# A minibinder against an Alistipes leucine-rich repeat protein

The target was a leucine-rich repeat protein from Alistipes.

Target sequence: MNPFIRKIGFGVLLATLFLPLHSCGLGEDSRDEDNRYVYLRFADPAFEAYCLEHWDLNGDGRISRYEAQRVWDMDCSSLGVKTLAGIEEFTALRKLDCSGNEIVALDVRKCIFMEQLNCSGNALISLDIKGLRFLNRLDCSNNDLTYINLATNAALENLWCGGNRFASLDISHCATDMIRVDTVPNESLSVLYKRAGQRILNLNVDGGTKVEDL

Starting binder: MNLLRERFGDDFDDDTLALMADNLDDAGISEDELSDLYDDAKAAGGRSFRAFIRFLARFIRAFLRVRDESGSDRISSSELQDIIDEYRSSR

Predicted complex (target, then binder):
């Protein structure tokens, strides 16, 4: 259950009472209060419409930063989205499914609590997941990626990255126990680097792929 | 250098990281102990590492939530103890 979805328009209540203006100004440095009046900008109308349908809690046709920061799970799959610009304000996200869209570049570095990311079936040439230290499940399959930096993703246990254009892939910084690493198909993938002592329960690589310890 | 600064130094300023560390220290987990817990969990892998990662995420979320809702830099003793107890029972 996502407790943020159940919160009702606290900012609307604050604005309608007028009394909280003493709490607005002077001695209070609560970021929640400031964030109620900072509004997100979206570049993609399909993504904007999706977010408004789900999280415009006070019905004013805008998404405040306060509202965005209370979203834990997002499924915006198969909506014809071309960009997720605006996603950087959803800093509390744990799960994001943006699969089956038309996204070319995805930068989720601000979503530091991300645990699961499904960005499969897009047109990604760039995926930036630097600093996502809680990410344990990544499906980036069926994109146009030639490179992905996994150096900071020490909790990653499940990786689907088939249907891309990797020449090499380095999972040596990922979890010591990985449940699944599936790189198929990646006909261009000549080498998968792992760490000595790293255990991979379910490893699926193309026949031409060498698996090497670093 | 401590675990929080090493892993989250790009995400939080030094004062915030120090306040996080103070919360854990007051609850009986020193910076050195936190680093040892990480190293041991990472080496063990599997359930142990998942438990530590979940603990760390719950802790940081709680710290940020309390700061954003009330302006306090202190997670209540009861909430922090619940977070730690869940970790100890699950590792």
């Amino acid at each position: 259950m996502n407790p943020f979805i159940r919160k009702i328009g606290f900012g609307v209540l604050l604005a309608t009472l007028f009394l909280p203006l003493h709490s607005c100004g002077l001695g209070e440095d609560s970021r929640d209060e400031d964030n109620r009046y900072v509004y997100l900008r979206f570049a993609d109308p399909a993504f904007e419409a999706y977010c408004l349908e789900h999280w415009d809690l006070n019905g004013d046709g805008r998404i405040s930063r306060y509202e965005a920061q209370r979203v834990w799970d997002m499924d915006c799959s198969s909506l014809g989205v071309k960009t997720l610009a605006g996603i950087e304000e959803f800093t509390a996200l744990r799960k994001l499914d943006c699969s089956g869209n038309e996204i070319v570049a995805l930068d989720v570095r601000k979503c530091i609590f991300m645990e699961q990311l499904n960005c499969s079936g897009n047109a990604l040439i760039s995926l930036d997941i630097k600093g996502l230290r809680f990410l344990n499940r990544l499906d980036c399959s069926n994109n146009d990626l030639t490179y992905i930096n996994l150096a900071t993703n020490a909790a990653l246990e499940n990786l689907w990255c088939g249907g891309n254009r990797f020449a090499s892939l380095d999972i040596s910084h990922c979890a010591t126990d990985m449940i699944r690493v599936d790189t198929v198909p990646n006909e261009s993938l000549s080498v998968l680097y792992k760490r000595a002592g790293q255990r991979i329960l379910n490893l699926n690589v193309d026949g031409g792929t060498k698996v090497e310890d670093l | 250098m401590n675990l929080l600064r090493e892993r989250f130094g790009d995400d939080f300023d030094d004062d915030t990281l120090a306040l996080m560390a103070d919360n854990l220290d007051d609850a009986g987990i020193s910076e050195d102990e936190l680093s040892d817990l990480y190293d041991d969990a990472k080496a063990a892998g599997g359930r142990s590492f998942r438990a530590f990662i979940r603990f760390l995420a719950r802790f940081i979320r709680a710290f940020l939530r309390v700061r954003d809702e009330s302006g306090s830099d202190r997670i209540s003793s009861s909430e922090l103890q619940d977070i730690i107890d869940e970790y100890r029972s699950s590792r």

All structures and binding effects described here were computed, and none was measured.

## The first helix and the patch around R133

The first variant, F12W, changed a binder loop residue that rested against the target's I112. It was predicted to bind much more weakly than the starting design. No reliable pose emerged, so it is only an inference that the larger indole ring fitted poorly.

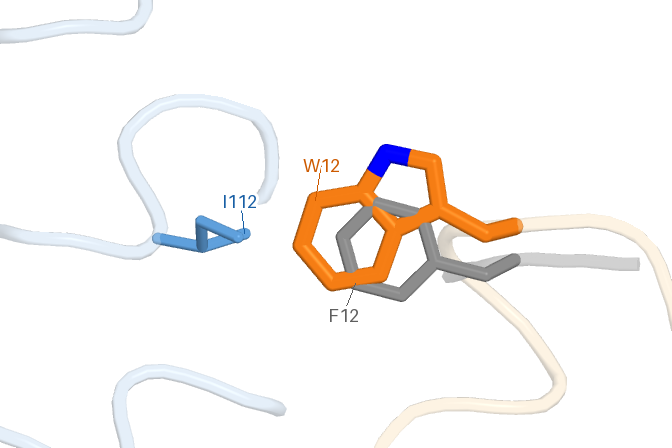
F12W beside I112, with the old side chain in gray, the new one in orange and the target in blue. The close-ups each come from a single predicted structure, whose polar contacts are dashed; only those that persist from model to model count as bonds in the text.

R7E altered a first-helix arginine that lay against the target's R133 and made a backbone hydrogen bond to it. Predicted binding became much tighter, and this variant became the parent. Glutamate kept both contacts and added a salt bridge in a shifted pose. Separating two positive charges, by removing one, probably accounted for much of the gain.

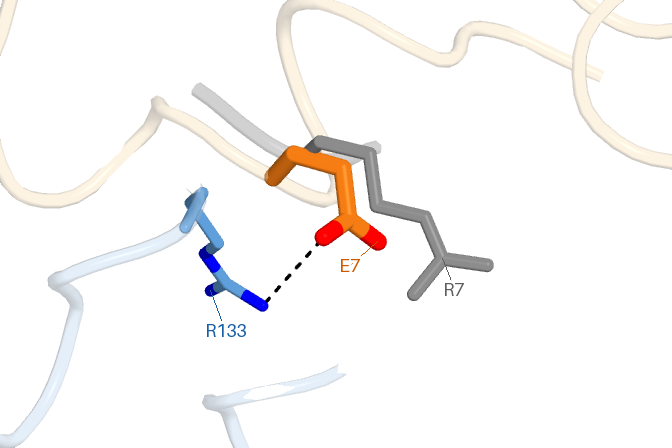
R7E beside the target's R133.

E7D+F12Y shortened the acid paired with R133 and added a hydroxyl to the ring touching I112. This variant was predicted to bind far more weakly and could not be placed with confidence. Either mutation could have been responsible, although both enlargements of F12 had now accompanied the loss of a dependable pose.

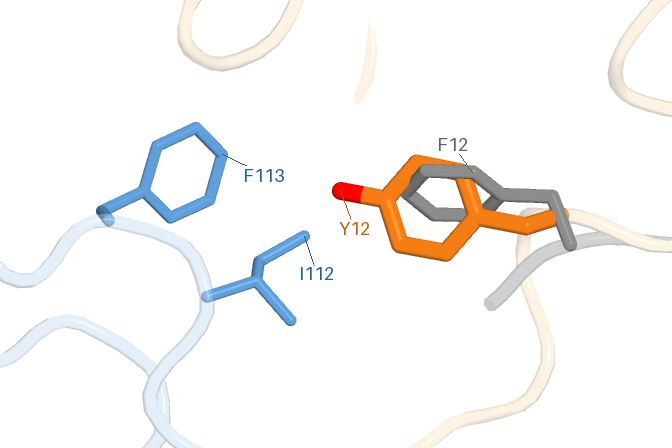
F12Y laid onto the parent's pose, near the target's I112 and F113.

## The fourth helix and the contacts near T176

L56P replaced a leucine in the binder's fourth helix that leaned on the target's F134. Binding was predicted to be much weaker, again without a trustworthy pose. Proline lacks leucine's reach and cannot donate a backbone hydrogen bond, so it may have cost both packing and helical regularity.

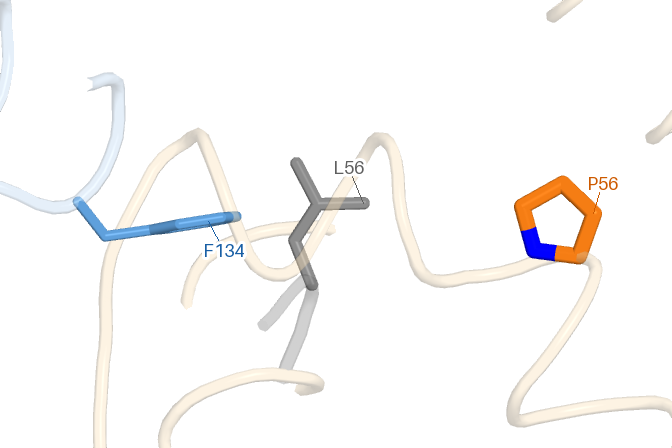
L56P laid onto the parent's pose, near the target's F134.

K42E reversed the charge of a third-helix residue that made a backbone hydrogen bond to the target's T176. The variant was predicted to bind more weakly. The bond survived a shift in pose, and the contacts offered no clear explanation.

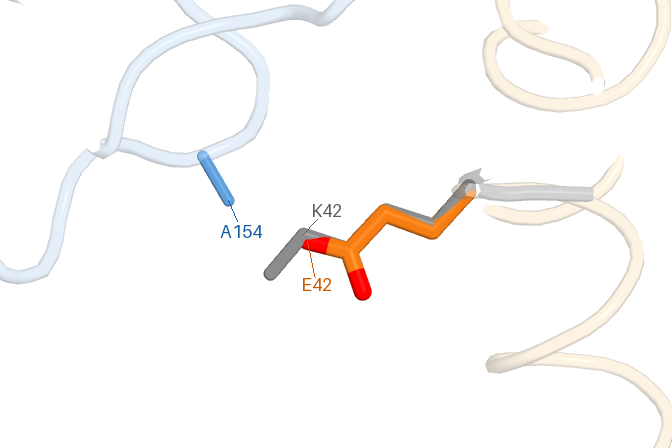
K42E near the target's A154.

G46S added a side chain to a binder loop whose glycine made a backbone hydrogen bond to the target's D177. Weaker binding was predicted. Serine gained hydrogen bonds and packing with D177, but the pose moved, and the backbone bonds from the binder's K42 to T176 and A44 to R199 disappeared. The local gain apparently came at its neighbours' expense.

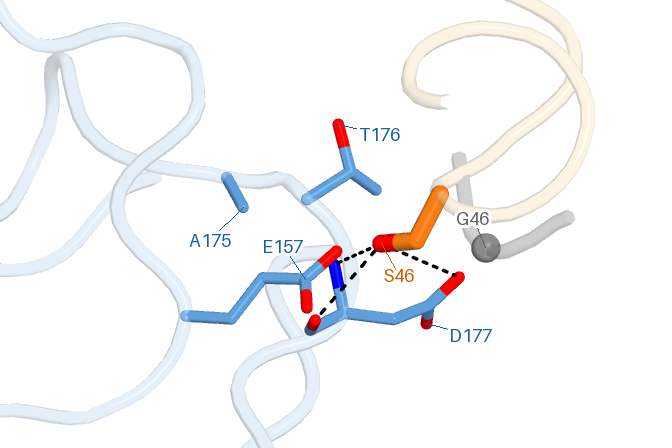
G46S with the target's E157, A175, T176 and D177.

In the fourth helix, F49M exchanged a ring that covered the target's A154 and A155 for a flexible chain. This was predicted to weaken binding greatly. Methionine reached only A154 in the shifted pose, suggesting that the two small alanines were better matched by a broad, flat partner.

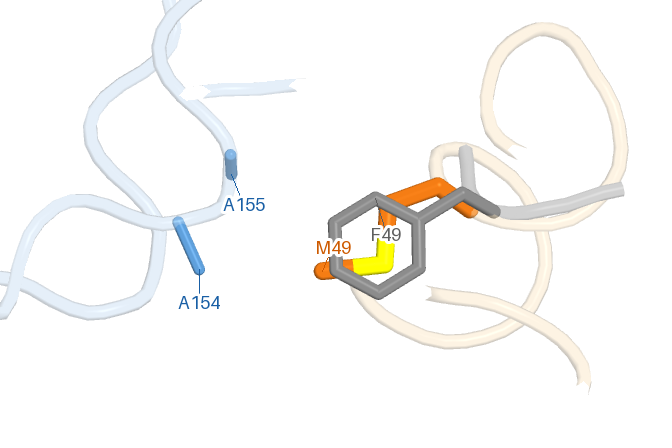
F49M against the target's A154 and A155.

## The surface from F113 to E157

E6Y changed a first-helix residue that only grazed the target's R133. The variant was predicted to bind about as tightly as the parent, which was retained. Tyrosine was just as peripheral, so this side chain probably contributed little.

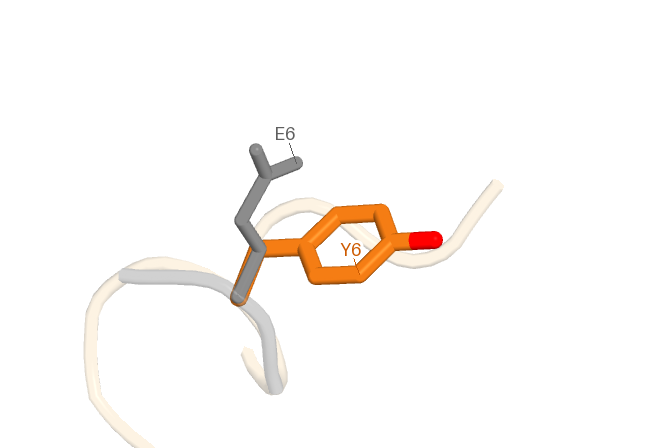
E6Y, with no target residue near enough to be drawn.

F8W+K42L enlarged the ring lying against the target's R133 and F134 and replaced the lysine that was backbone-bonded to T176. Together they were predicted to bind much more weakly. Tryptophan kept both partners in a shifted pose, while leucine scarcely reached T176. Extra bulk or the lost bond could have mattered, but their effects could not be separated.

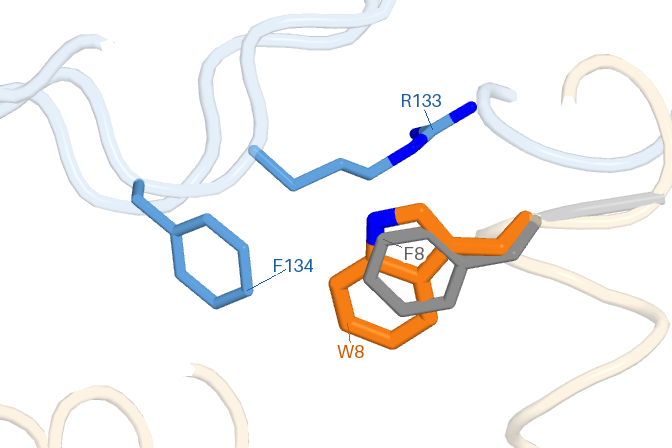
F8W with the target's R133 and F134, the old binder laid onto the new pose.

R50F removed a fourth-helix arginine that lay along the target's E157 and formed a salt bridge with it. Predicted binding was far weaker. Phenylalanine made only glancing contact with E157, and the binder's A44 lost its bond to R199. A nonpolar ring presumably could not stand in for a charge partner.

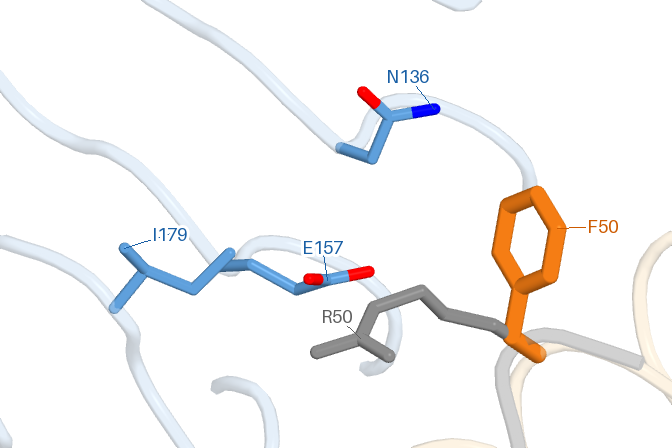
R50F among the target's N136, E157 and I179.

R61M replaced another arginine on that helix, which hydrogen-bonded to the target's A92 backbone and touched F113 and the like-charged R94. The variant was predicted to bind more weakly. Methionine preserved the packing and removed the charge conflict, but lost the hydrogen bond, which was probably worth more than the repulsion cost.

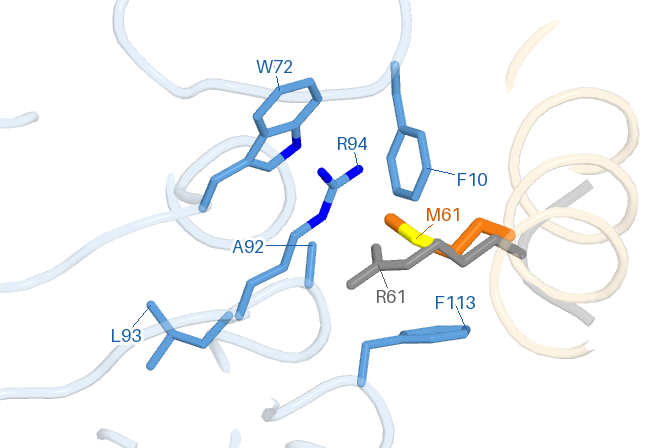
R61M with the target's F10, W72, A92, L93, R94 and F113.

L56V put a shorter, branched residue in place of the leucine touching the target's F134. Much weaker binding was predicted. Valine still met F134 in a shifted pose, so the contacts alone did not explain the drop. Like proline, though, it has less reach than leucine and suits a helix less well.

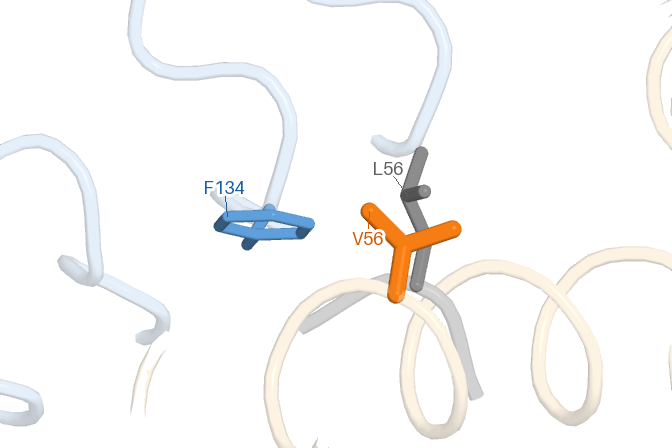
L56V beside the target's F134.

## The fourth helix and the target's D32 region

A57E+D68A changed an alanine resting on the target's F134 and an aspartate that, in the parent, formed a salt bridge with the target's R70. The pair was predicted to bind more tightly and was carried forward.

In the shifted pose, E57 spanned F113 and F134 despite the nearby negative charge of E115. A68 made backbone hydrogen bonds with the target's R31 and D32, and the binder's D10 gained a salt bridge with K130. These additions apparently outweighed the lost R70 bridge and some packing by the binder's I53 and R61, though neither mutation could be credited alone.

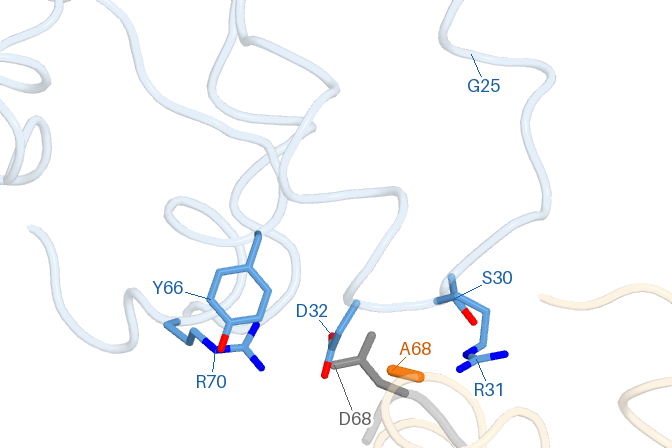
D68A with the target's G25, S30, R31, D32, Y66 and R70.

D13A+E57K removed a loop acid near the target's E28 and reversed the charge of the residue spanning F113 and F134. Although both acids had sat near like charges, the variant was predicted to bind far more weakly. The binder adopted a different pose, in which neither new residue held a consistent contact. Which mutation displaced it remained unclear.

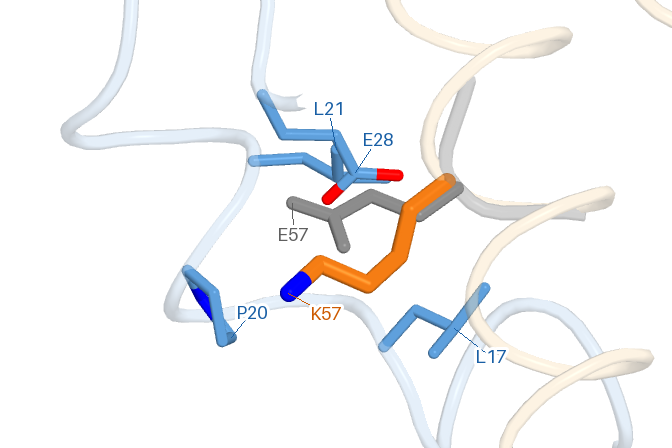
E57K with the target's L17, P20, L21 and E28, the old binder laid onto the new pose.

## Around R133, F134 and D177

E7L replaced the glutamate that formed a salt bridge with the target's R133. Tighter binding was predicted, making this the new parent. Leucine kept the packing and backbone hydrogen bond, and the pose shifted to bring the binder's D11 against I112. The salt bridge was thus dispensable. This position probably benefited from avoiding a positive charge and covering the hydrocarbon part of R133.

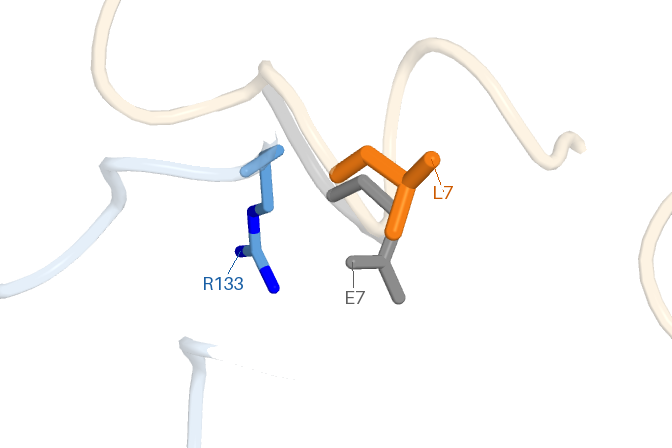
E7L beside the target's R133.

Y38K+E57N changed a third-helix tyrosine that brushed the target's A154, along with the glutamate lying across F113 and F134. The combination was predicted to bind more weakly. Lysine found no lasting partner, and asparagine touched only F134. The binder's I53 regained A155, but A44 lost its bond to R199. Shorter reach at position 57 may have contributed, though it was not tested alone.

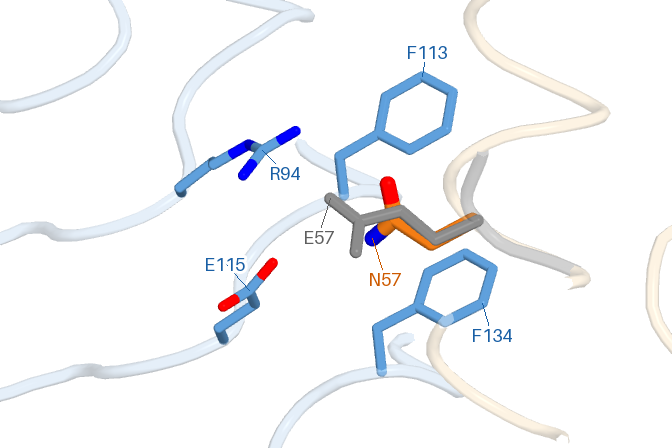
E57N with the target's R94, F113, E115 and F134.

F8V shrank the first-helix residue seated against the target's R133 and F134. The variant was predicted to bind much more weakly. Valine made no persistent contact with the target, probably because it was too short to fill the ring's place.

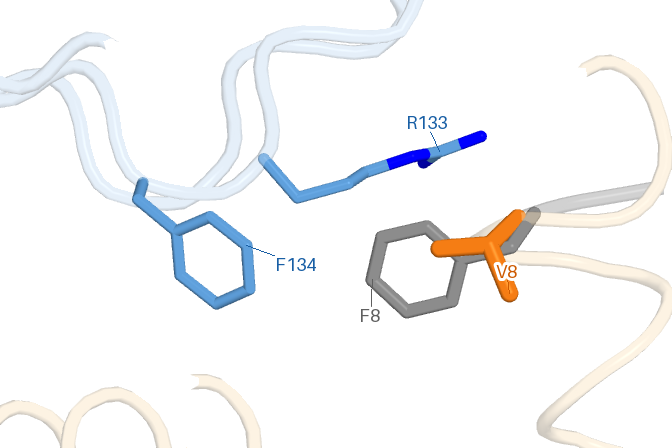
F8V near the target's R133 and F134.

G46N replaced the loop glycine that was backbone-bonded to the target's D177. Predicted binding weakened. Asparagine touched D177 and hydrogen-bonded to its backbone, but the pose shifted, costing the binder A44's bond to R199 and R50's packing against E157. As with serine, a side chain here seemed to unsettle the surrounding contacts.

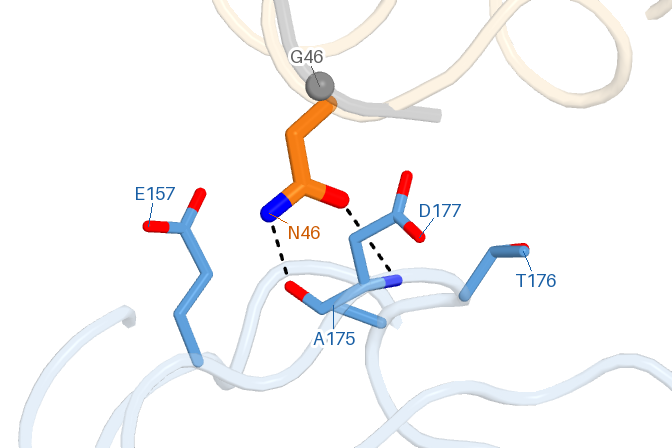
G46N with the target's E157, A175, T176 and D177.

## The complete interface

The best design carried R7L+A57E+D68A and was predicted to bind much more tightly than the starting binder, with a confidently modelled interface.

Final binder: MNLLRELFGDDFDDDTLALMADNLDDAGISEDELSDLYDDAKAAGGRSFRAFIRFLERFIRAFLRVRAESGSDRISSSELQDIIDEYRSSR

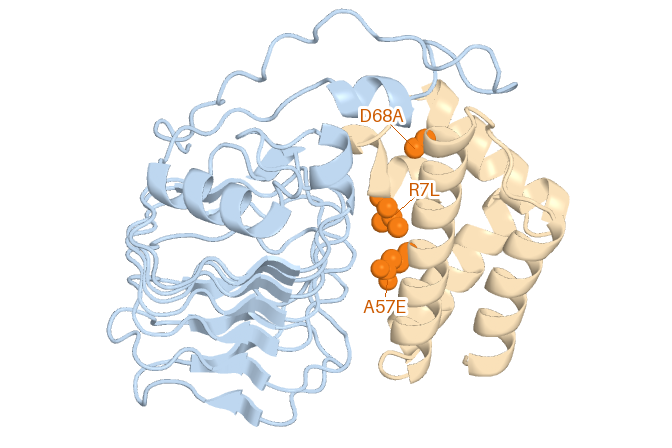
The final complex, with the target in pale blue, the binder in pale orange and the side chains that differ from the start as orange spheres.

The predictions favored a closely fitted hydrophobic face over the target's I112, F113, F134, A154 and A155. On the binder, that meant phenylalanine at positions 8, 12 and 49 and leucine at 56, alongside the untested I53, I60 and L64. Against the target's R133, position 7 did best with leucine, while glutamate also far surpassed arginine.

Around this face, the predictions favored the binder's R50 for pairing with E157, R61 for bonding to the A92 backbone, and K42 and G46 for the backbone contacts near T176 and D177. The binder's E57 and A68 were supported only as a pair. The changes to avoid were a positive charge facing R133, a larger ring at 12, valine at 8, methionine at 49, proline or valine at 56, and side chains at 46 that gained local contacts while disturbing others.